User: How can a nanobody grip a site where greasy side chains lie among acidic ones? The target is endoribonuclease YbeY from Spirochaetota.

Target sequence: MKTEYMIEYDDKEYKKNIPQKDVVAWVDSVLKKLDKSDYFLSVVFTDNDRIREINKEFRGKNNETDVLSFSQIEGDDFGFENKFLGDVVIAVPYTENQAKELGHDLFTEVKYLILHGILHLLGYDHDENEEGEMSMLEKKIYNELTGDIIE

Starting nanobody: QVQLQESGGGLVQAGESLRLSCAASGGTFSTNVYGWFRQAPGKEREFVASIFVAFGATYAMDFVKGRFTISRDNSKNTLYLQMNSLKPEDTAVYYCAAGKRSFGIRYPSIYDYWGQGTQVTVSS

The two are predicted to dock like this:
């Protein structure tokens, strides 16, 4: 099955540390693991000011300052085939700071945010405990695809 | 640089069909998405459907699901909105739009170029 997606960089310098081919490979791996290989999405790498403008203008389903997701899948499947999951928007400077604080390189943090965004697009919501369906699924998928352990 | 011209609007009876066309010209090379929007009197502009240039996938809002179909003829650089089973609430000015960005396709602000609009009136 093929996956197709659109990767955009609002600053060409972001691509140097977040190579498009690596983003494509990661998204493809995540979608395949979730049995969504025939779906696609948009991933946008932008700055802190621009993500705040997008958040204000679009009023997405989540209001996180470092990642936004705008789902195009709504509840029931009314016999309408819609393979576009929606958008994942990532603030690169914010993510760089988070990666430093957590002791990760930038792309490690980007991979986590993309996975998190994809799960939100699929209708999973973050809950208050770490044993919620989304939190457990996030950790499982990340660990299986990378061989790393996240807490 | 991109110019868009809608056509095919008019007055129809409820239950009938209508096909809108949008001829795109100029520097369309950088366009990644085309969309249809509509605006009823006294209301804000509302997203109807989009088509992604790179792979031809489409998305349409639930309120038109199964009734409206967006398509594109690459050889004529023309978009279509086939509108079936029309209802009085479909009465609006319909706008064609083109964007360089492929995210946030439901939002007018991501579209860089707009047509002048074509009126569709559906009488009961």
């Amino acid at each position: 099955m093929k996956t197709e997606y659109m990767i955009e960089y609002d600053d060409k310098e972001y691509k140097k540390n977040i190579p498009q081919k690596d983003v494509v490979a990661w998204v493809d791996s995540v979608l395949k693991k979730l049995d969504k290989s025939d779906y696609f999405l948009s991933v946008v790498f932008t700055d802190n000011d621009r993500i705040r403008e997008i958040n204000k203008e679009f009023r997405g389903k989540n209001n996180e300052t470092d990642v936004l997701s705008f789902s195009q899948i709504e509840g029931d499947d009314f016999g309408f085939e819609n393979k576009f999951l929606g958008d994942v928007v990532i603030a690169v400077p914010y993510t760089e700071n988070q990666a430093k604080e957590l002791g990760h390189d930038l792309f490690t943090e980007v991979k986590y945010l993309i996975l998190h965004g994809i799960l939100h697009l699929l209708g999973y919501d973050h809950d208050e405990n770490e044993e919620g369906e989304m939190s457990m699924l996030e950790k499982k998928i990340y660990n299986e695809l990378t061989g790393d352990i996240i807490e | 640089q991109v110019q868009l011209q809608e056509s095919g609007g008019g007055l129809v009876q409820a239950g009938e069909s209508l096909r809108l066309s949008c001829a795109a010209s100029g520097g369309t090379f950088s366009t990644n998405v085309y969309g249809w929007f509509r605006q009823a009197p006294g209301k804000e502009r509302e997203f109807v459907a989009s088509i992604f240039v790179a792979f031809g996938a489409t998305y349409a809002m639930d309120f038109v699901k199964g009734r409206f179909t967006i398509s594109r003829d690459n050889s004529k650089n023309t978009l279509y909105l086939q509108m079936n089973s029309l209802k009085p609430e479909d009465t609006a000015v319909y706008y064609c739009a083109a964007g360089k960005r492929s995210f946030g396709i439901r939002y007018p602000s991501i579209y860089d170029y707009w047509g002048q609009g074509t009126q569709v009136t559906v009488s009961s």

Advisor: It has to cover exposed methionine and phenylalanine side chains while leaving nearby charges with water or a polar partner. All structures and binding effects here are computed, and only experiments could confirm them. Numbering runs sequentially along each chain, with no antibody scheme.

User: Each round changes the current lead, initially this nanobody. What do p.Arg101Asp and p.Tyr107Leu do?

Advisor: They are predicted to be very harmful. In the CDR3 loop, Arg101 forms salt bridges with target Glu8 and Asp10, which aspartate would plausibly repel. Leucine cannot reproduce Tyr107's hydrogen bond to the target's Phe58 backbone. The variant has no reliable placement, so its contacts are unknown.

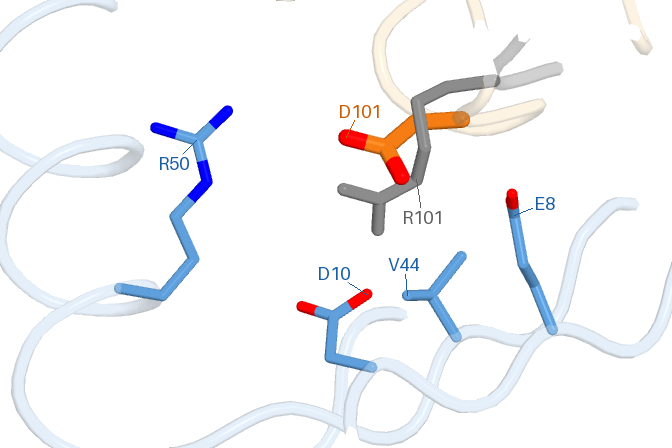
The change p.Arg101Asp, old side chain gray and new orange, with target Glu8, Asp10 and Arg50 in blue. Dashes in these pictures mark polar contacts in a single prediction; only those that persist from model to model count as bonds in the text.

User: And p.Phe55Val, p.Arg101Asn and p.Tyr107Phe?

Advisor: They come out far behind in the prediction, with no dependable pose. Valine shrinks a CDR2 side chain covering target Met6 and Phe40, while Arg101's charge and Tyr107's hydroxyl disappear.

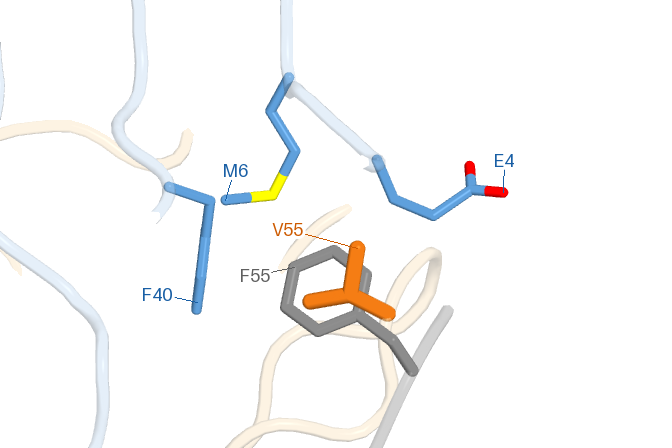
The change p.Phe55Val near target Met6 and Phe40.

User: What about p.Arg101Asn, p.Arg106Asp and p.Ile110Trp?

Advisor: Predicted binding is much worse, and the pose uncertain. Arg106 pairs with target Glu74, so reversing its charge may create repulsion. Tryptophan also adds bulk where Ile110 meets target Phe58.

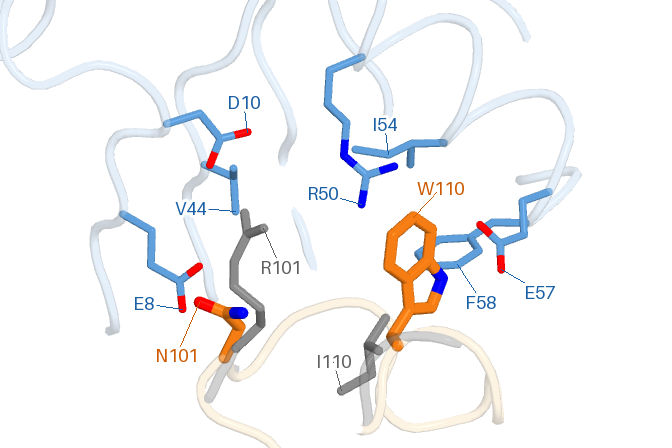
The changes p.Arg101Asn and p.Ile110Trp, overlaid on the earlier pose, with target Glu8, Asp10 and Phe58.

User: How about p.Phe55His, p.Tyr59His and p.Ser102Gly?

Advisor: These are predicted to be very harmful, leaving no trustworthy placement. Histidines may poorly replace the rings against target Met6 and Phe40, and Gln72 and Asn82. Glycine could loosen the backbone that bonds to target Glu8.

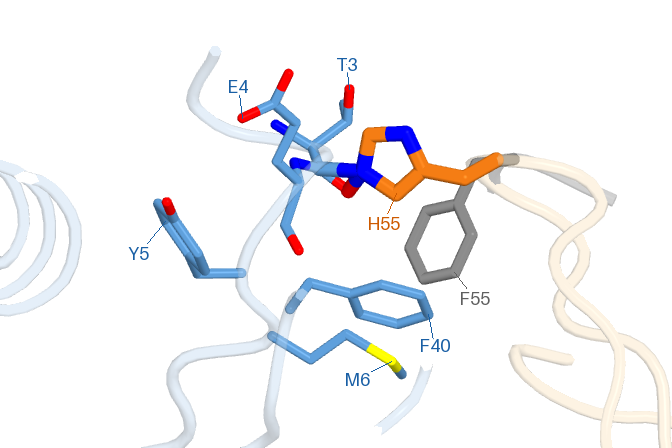
The change p.Phe55His near target Tyr5, Met6 and Phe40.

User: And p.Phe55Tyr with p.Ser102Phe?

Advisor: The pair is predicted to bind much worse. Both original residues touch target Met6, so enlarging them might crowd it, though no reliable pose confirms this.

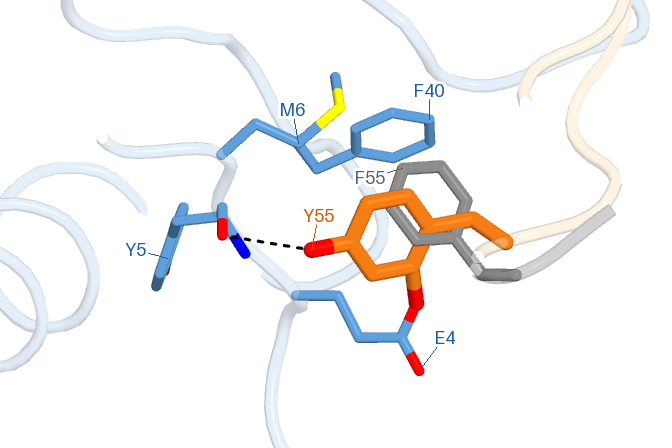
The change p.Phe55Tyr near target Met6 and Phe40.

User: What of p.Phe52Lys, p.Phe55Leu and p.Tyr107Lys?

Advisor: They fall far behind in the prediction, without a settled pose. Phe52 lies against target Met6, Phe40 and Phe84, and Tyr107 against target Phe58. Charged lysines probably suit those oily surfaces poorly.

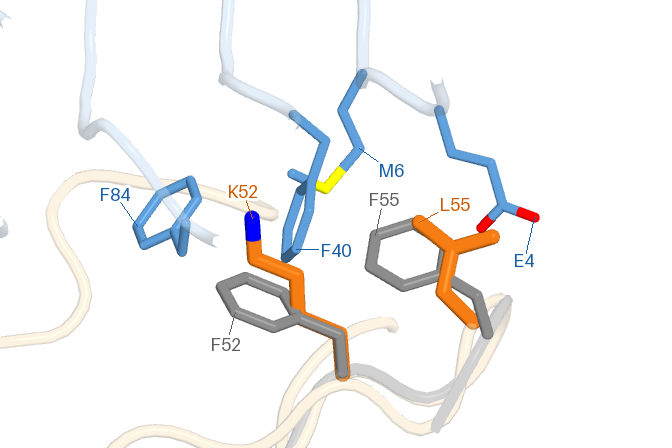
The changes p.Phe52Lys and p.Phe55Leu, overlaid on the earlier pose, with target Met6, Phe40 and Phe84.

User: And p.Phe55Leu, p.Ser102Tyr and p.Ile110Leu?

Advisor: They are predicted to be harmful. Around target Met6, one ring disappears and another arrives, while the side chain meeting target Phe58 is reshaped. With placement uncertain, the cause stays open.

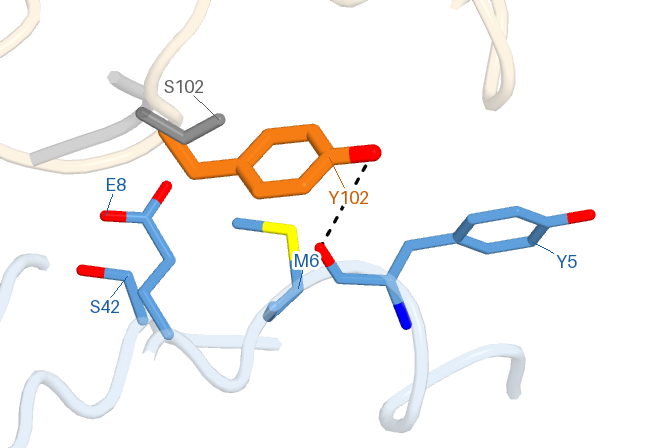
The change p.Ser102Tyr near target Met6, Glu8 and Ser42.

User: What about p.Phe52Val, p.Arg101Leu and p.Gly104Leu?

Advisor: This variant is predicted to bind worse and cannot be placed reliably. It gives up Phe52's ring and Arg101's charge, either of which could mask the effect of replacing Gly104, whose backbone bonds to target Asp87.

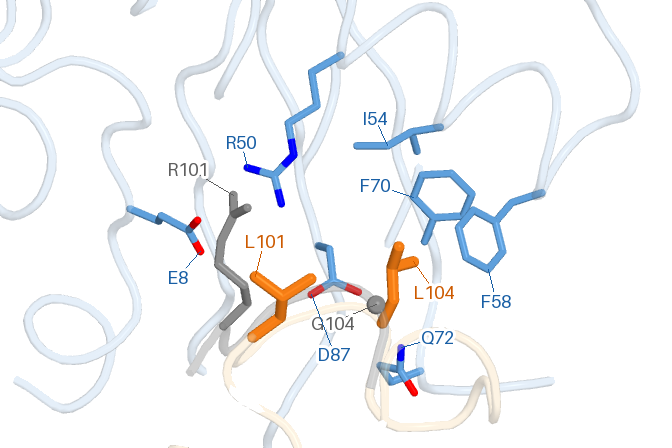
The changes p.Gly104Leu and p.Arg101Leu with target Glu8, Phe58 and Asp87.

User: And p.Gly104Leu with p.Ile105Val and p.Ile110Arg?

Advisor: Together they are predicted to be harmless but no better, so the starting design stays. Leu104 keeps the bond to target Asp87 and reaches target Phe58 and Phe70, while Tyr59 gains target Phe84. However, Val105 only grazes that ring and Arg110 approaches the target's positive Arg50, perhaps cancelling the gains.

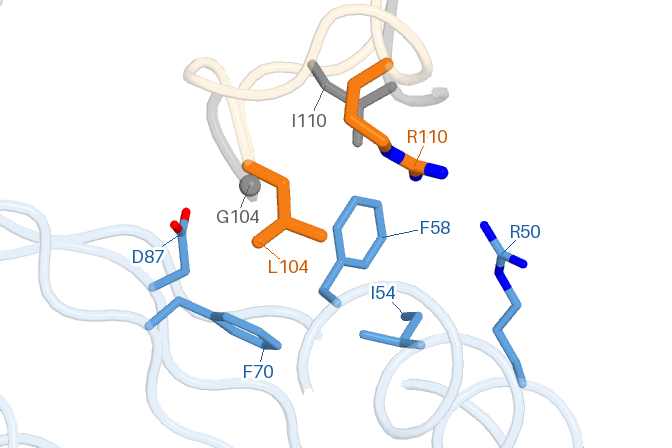
The changes p.Gly104Leu and p.Ile110Arg with target Arg50, Phe58 and Phe70.

User: What do p.Tyr59Phe and p.Ser102Ile do?

Advisor: They are predicted to be helpful, and both enter the current lead. Phe59 still meets target Gln72 and Asn82. Ile102 retains the backbone bond to target Glu8 and extends its packing from target Met6 to Glu8 and Ser42. That fuller fit may explain the gain, although neither change is tested alone.

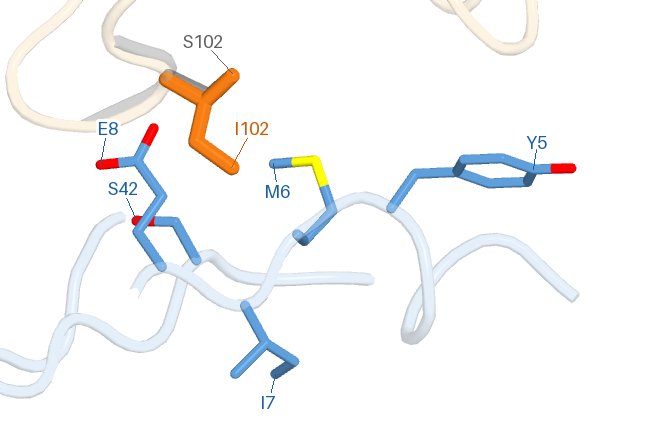
The change p.Ser102Ile near target Met6, Glu8 and Ser42.

User: From there, p.Phe55Trp, p.Phe59Asp and p.Gly104Asn?

Advisor: They come out far behind in the prediction, with no credible pose. Tryptophan may overfill Phe55's place against target Lys2, Tyr5, Met6 and Phe40, and aspartate replaces a ring with a charge beside target Gln72.

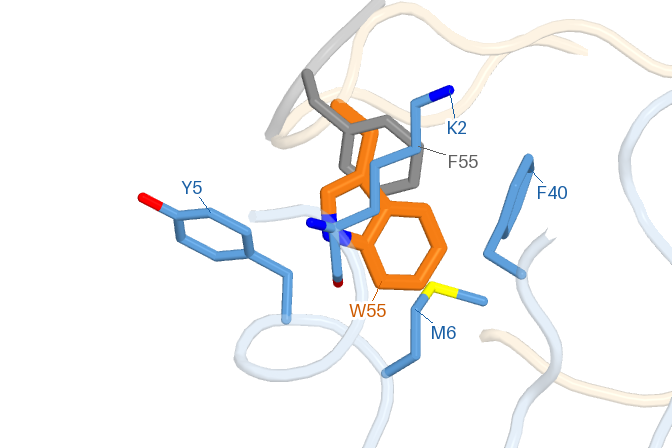
The change p.Phe55Trp, overlaid on the earlier pose, with target Lys2, Tyr5, Met6 and Phe40.

User: And p.Phe52His, p.Ala54Tyr and p.Ile102His?

Advisor: Modelled binding is much worse, and placement unresolved. The histidines make contacts around target Met6 more polar, while tyrosine may be too large where Ala54 touches target Tyr5.

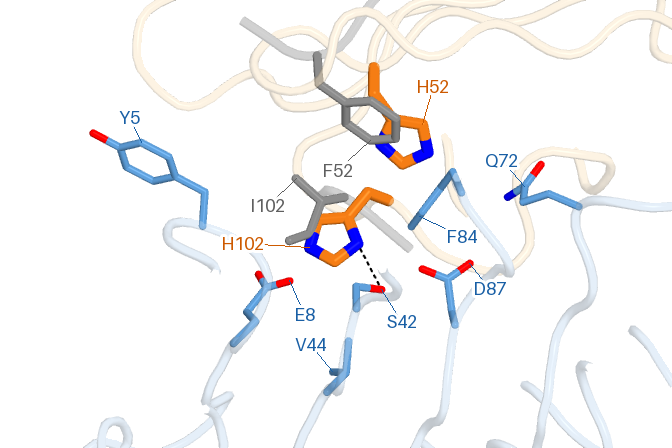
The changes p.Ile102His and p.Phe52His with target Glu8, Ser42 and Phe84.

User: How about p.Phe103Tyr, p.Gly104Leu and p.Ile110Met?

Advisor: They come out ahead in the prediction and all carry forward. Tyr103 keeps target Val44 and Asp87, trading Ile54 and Phe58 for Glu8. Leu104 covers those vacated target residues while preserving its backbone bond. Met110 rests against target Phe58, which Ile110 only brushes in the previous lead. The loop seems to share out the hydrophobic surface better.

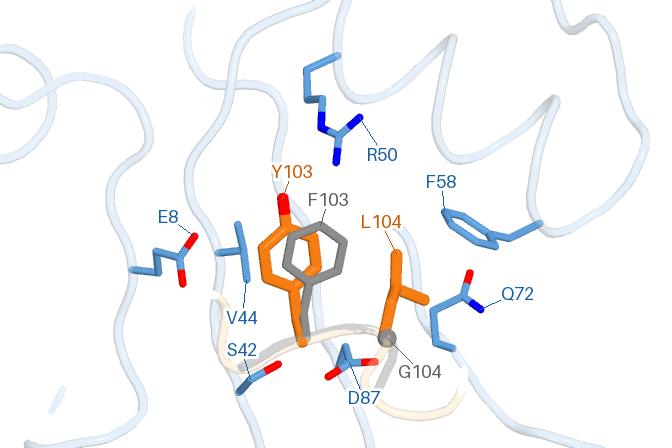
The changes p.Phe103Tyr and p.Gly104Leu with target Glu8, Val44, Phe58 and Asp87.

User: Then p.Phe52Leu, p.Ile105Leu and p.Arg106Lys?

Advisor: They are predicted to be very harmful, despite their similar chemistry. Leu52 keeps target Met6 but loses Phe40 and Phe84, and Leu105 makes no lasting contact. Lys106 lacks the salt bridge that Arg106 makes to target Asp77 in the current lead. Neighbouring contacts also slip, suggesting that shape and reach matter.

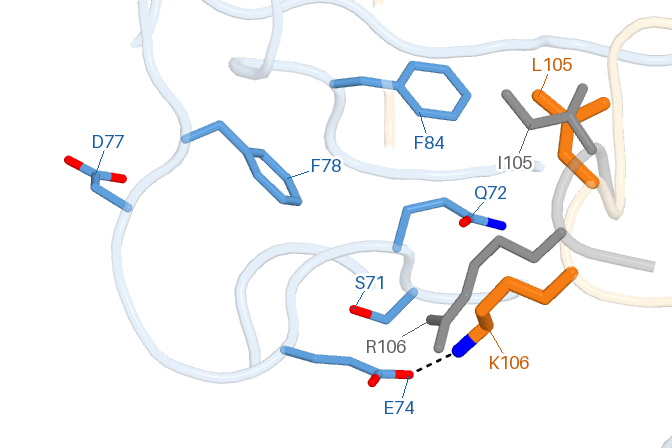
The changes p.Arg106Lys and p.Ile105Leu with target Gln72, Asp77 and Phe84.

User: And p.Phe55Tyr with p.Tyr103Ser?

Advisor: The pair is predicted to bind worse. Tyr55 bonds to the target's Lys2 backbone but leaves Met6 and Phe40. Ser103 bonds to target Glu8 but leaves Val44 and Asp87. The new hydrogen bonds apparently cannot repay the lost packing.

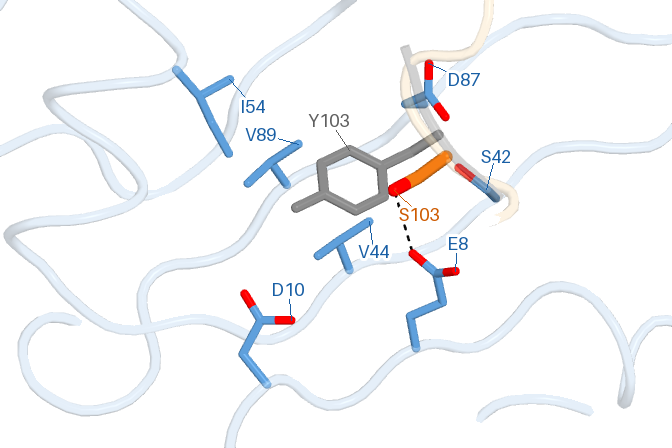
The change p.Tyr103Ser near target Glu8, Val44 and Asp87.

User: What of p.Phe59Arg and p.Ser109Asp?

Advisor: They land far behind in the prediction. Phe59 now leans on target Phe84, whereas arginine finds no stable partner. Ser109's hydrogen bond to target Glu57 gives way to neighbouring negative charges, which probably repel.

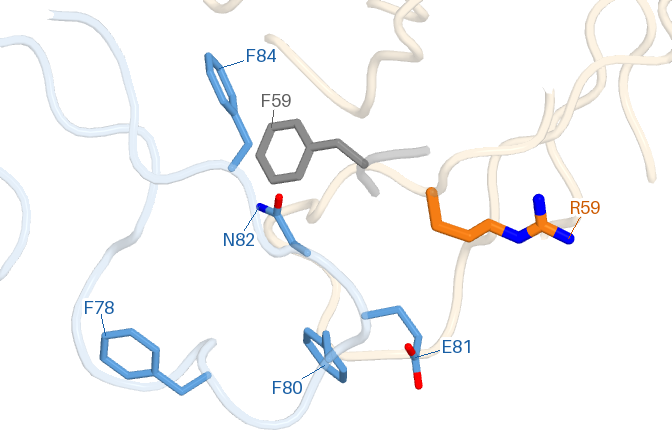
The change p.Phe59Arg near target Asn82 and Phe84.

User: And p.Ala57Gly, p.Phe59Tyr and p.Ile105Val?

Advisor: This combination is predicted to bind better and becomes the current lead. Restored Tyr59 hydrogen-bonds to target Gln72 and lies against Gln72, Asn82 and Phe84. That may outweigh the fainter contacts of Gly57 with target Phe40 and Val105 with target Phe84, or the smaller residues may let the ring settle.

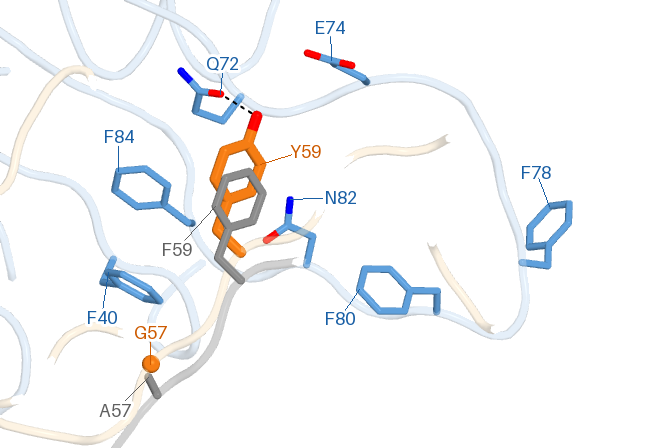
The changes p.Phe59Tyr and p.Ala57Gly with target Phe40, Gln72, Asn82 and Phe84.

User: What about p.Ile102Ser, p.Leu104Phe and p.Tyr107Asp?

Advisor: They are predicted to be very harmful. Phe104 touches more of the target, including Ile54 and Val89, but Tyr103 loses target Ile54 and Asp87. Ser102 trades packing for another hydrogen bond to target Glu8, and Asp107 sits near the target's acidic Glu57. Any of these could contribute.

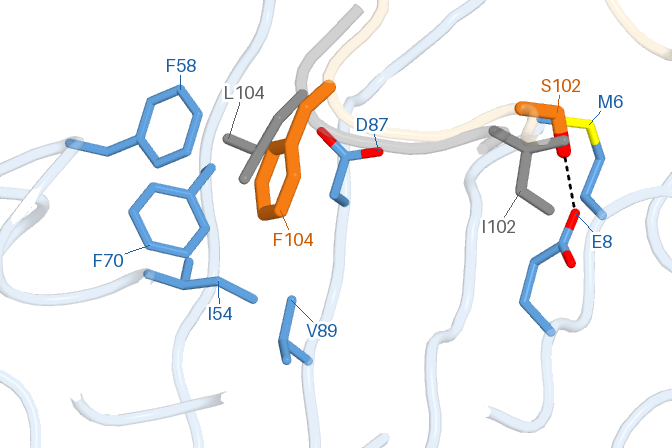
The changes p.Leu104Phe and p.Ile102Ser with target Met6, Glu8, Phe58 and Val89.

User: Which design is best overall?

Advisor: The lead from round seventeen, which is predicted to bind far better than the start. It carries p.Ala57Gly, p.Ser102Ile, p.Phe103Tyr, p.Gly104Leu, p.Ile105Val and p.Ile110Met, with position 59 back to tyrosine.

Final nanobody: QVQLQESGGGLVQAGESLRLSCAASGGTFSTNVYGWFRQAPGKEREFVASIFVAFGGTYAMDFVKGRFTISRDNSKNTLYLQMNSLKPEDTAVYYCAAGKRIYLVRYPSMYDYWGQGTQVTVSS

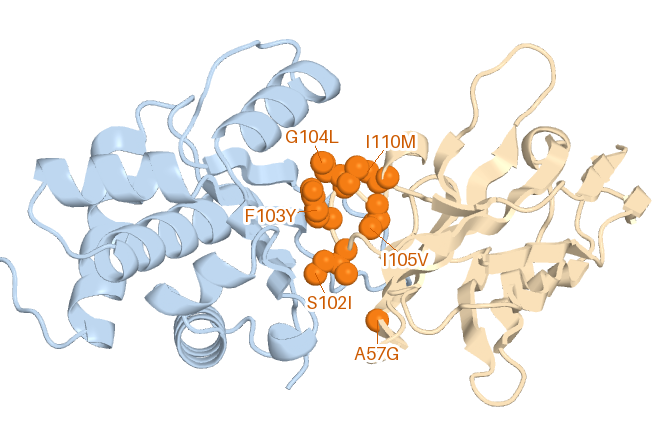
The final complex, with target pale blue, nanobody pale orange and side chains differing from the start as orange spheres.

User: So what does this target want from a binder?

Advisor: The predictions favor phenylalanines at nanobody positions 52 and 55, over target Met6 and Phe40, and an aromatic ring at nanobody position 59, near target Gln72 and Phe84. In CDR3 they favor isoleucine at 102, a ring at 103 and leucine at 104, combining close packing with backbone hydrogen bonds to target Glu8 and Asp87. Around this core, they favor keeping Tyr107 against target Phe58, Arg106 near target Glu74 and Ser109 beside target Glu57. Arg101 also stays, although its original salt bridges are absent from the final model.

Because the changes come in groups, these preferences are inferences. The predictions disfavor acids beside the target's acids, charges on its oily patches, rings at nanobody position 102, and giving up broad packing for a hydrogen bond.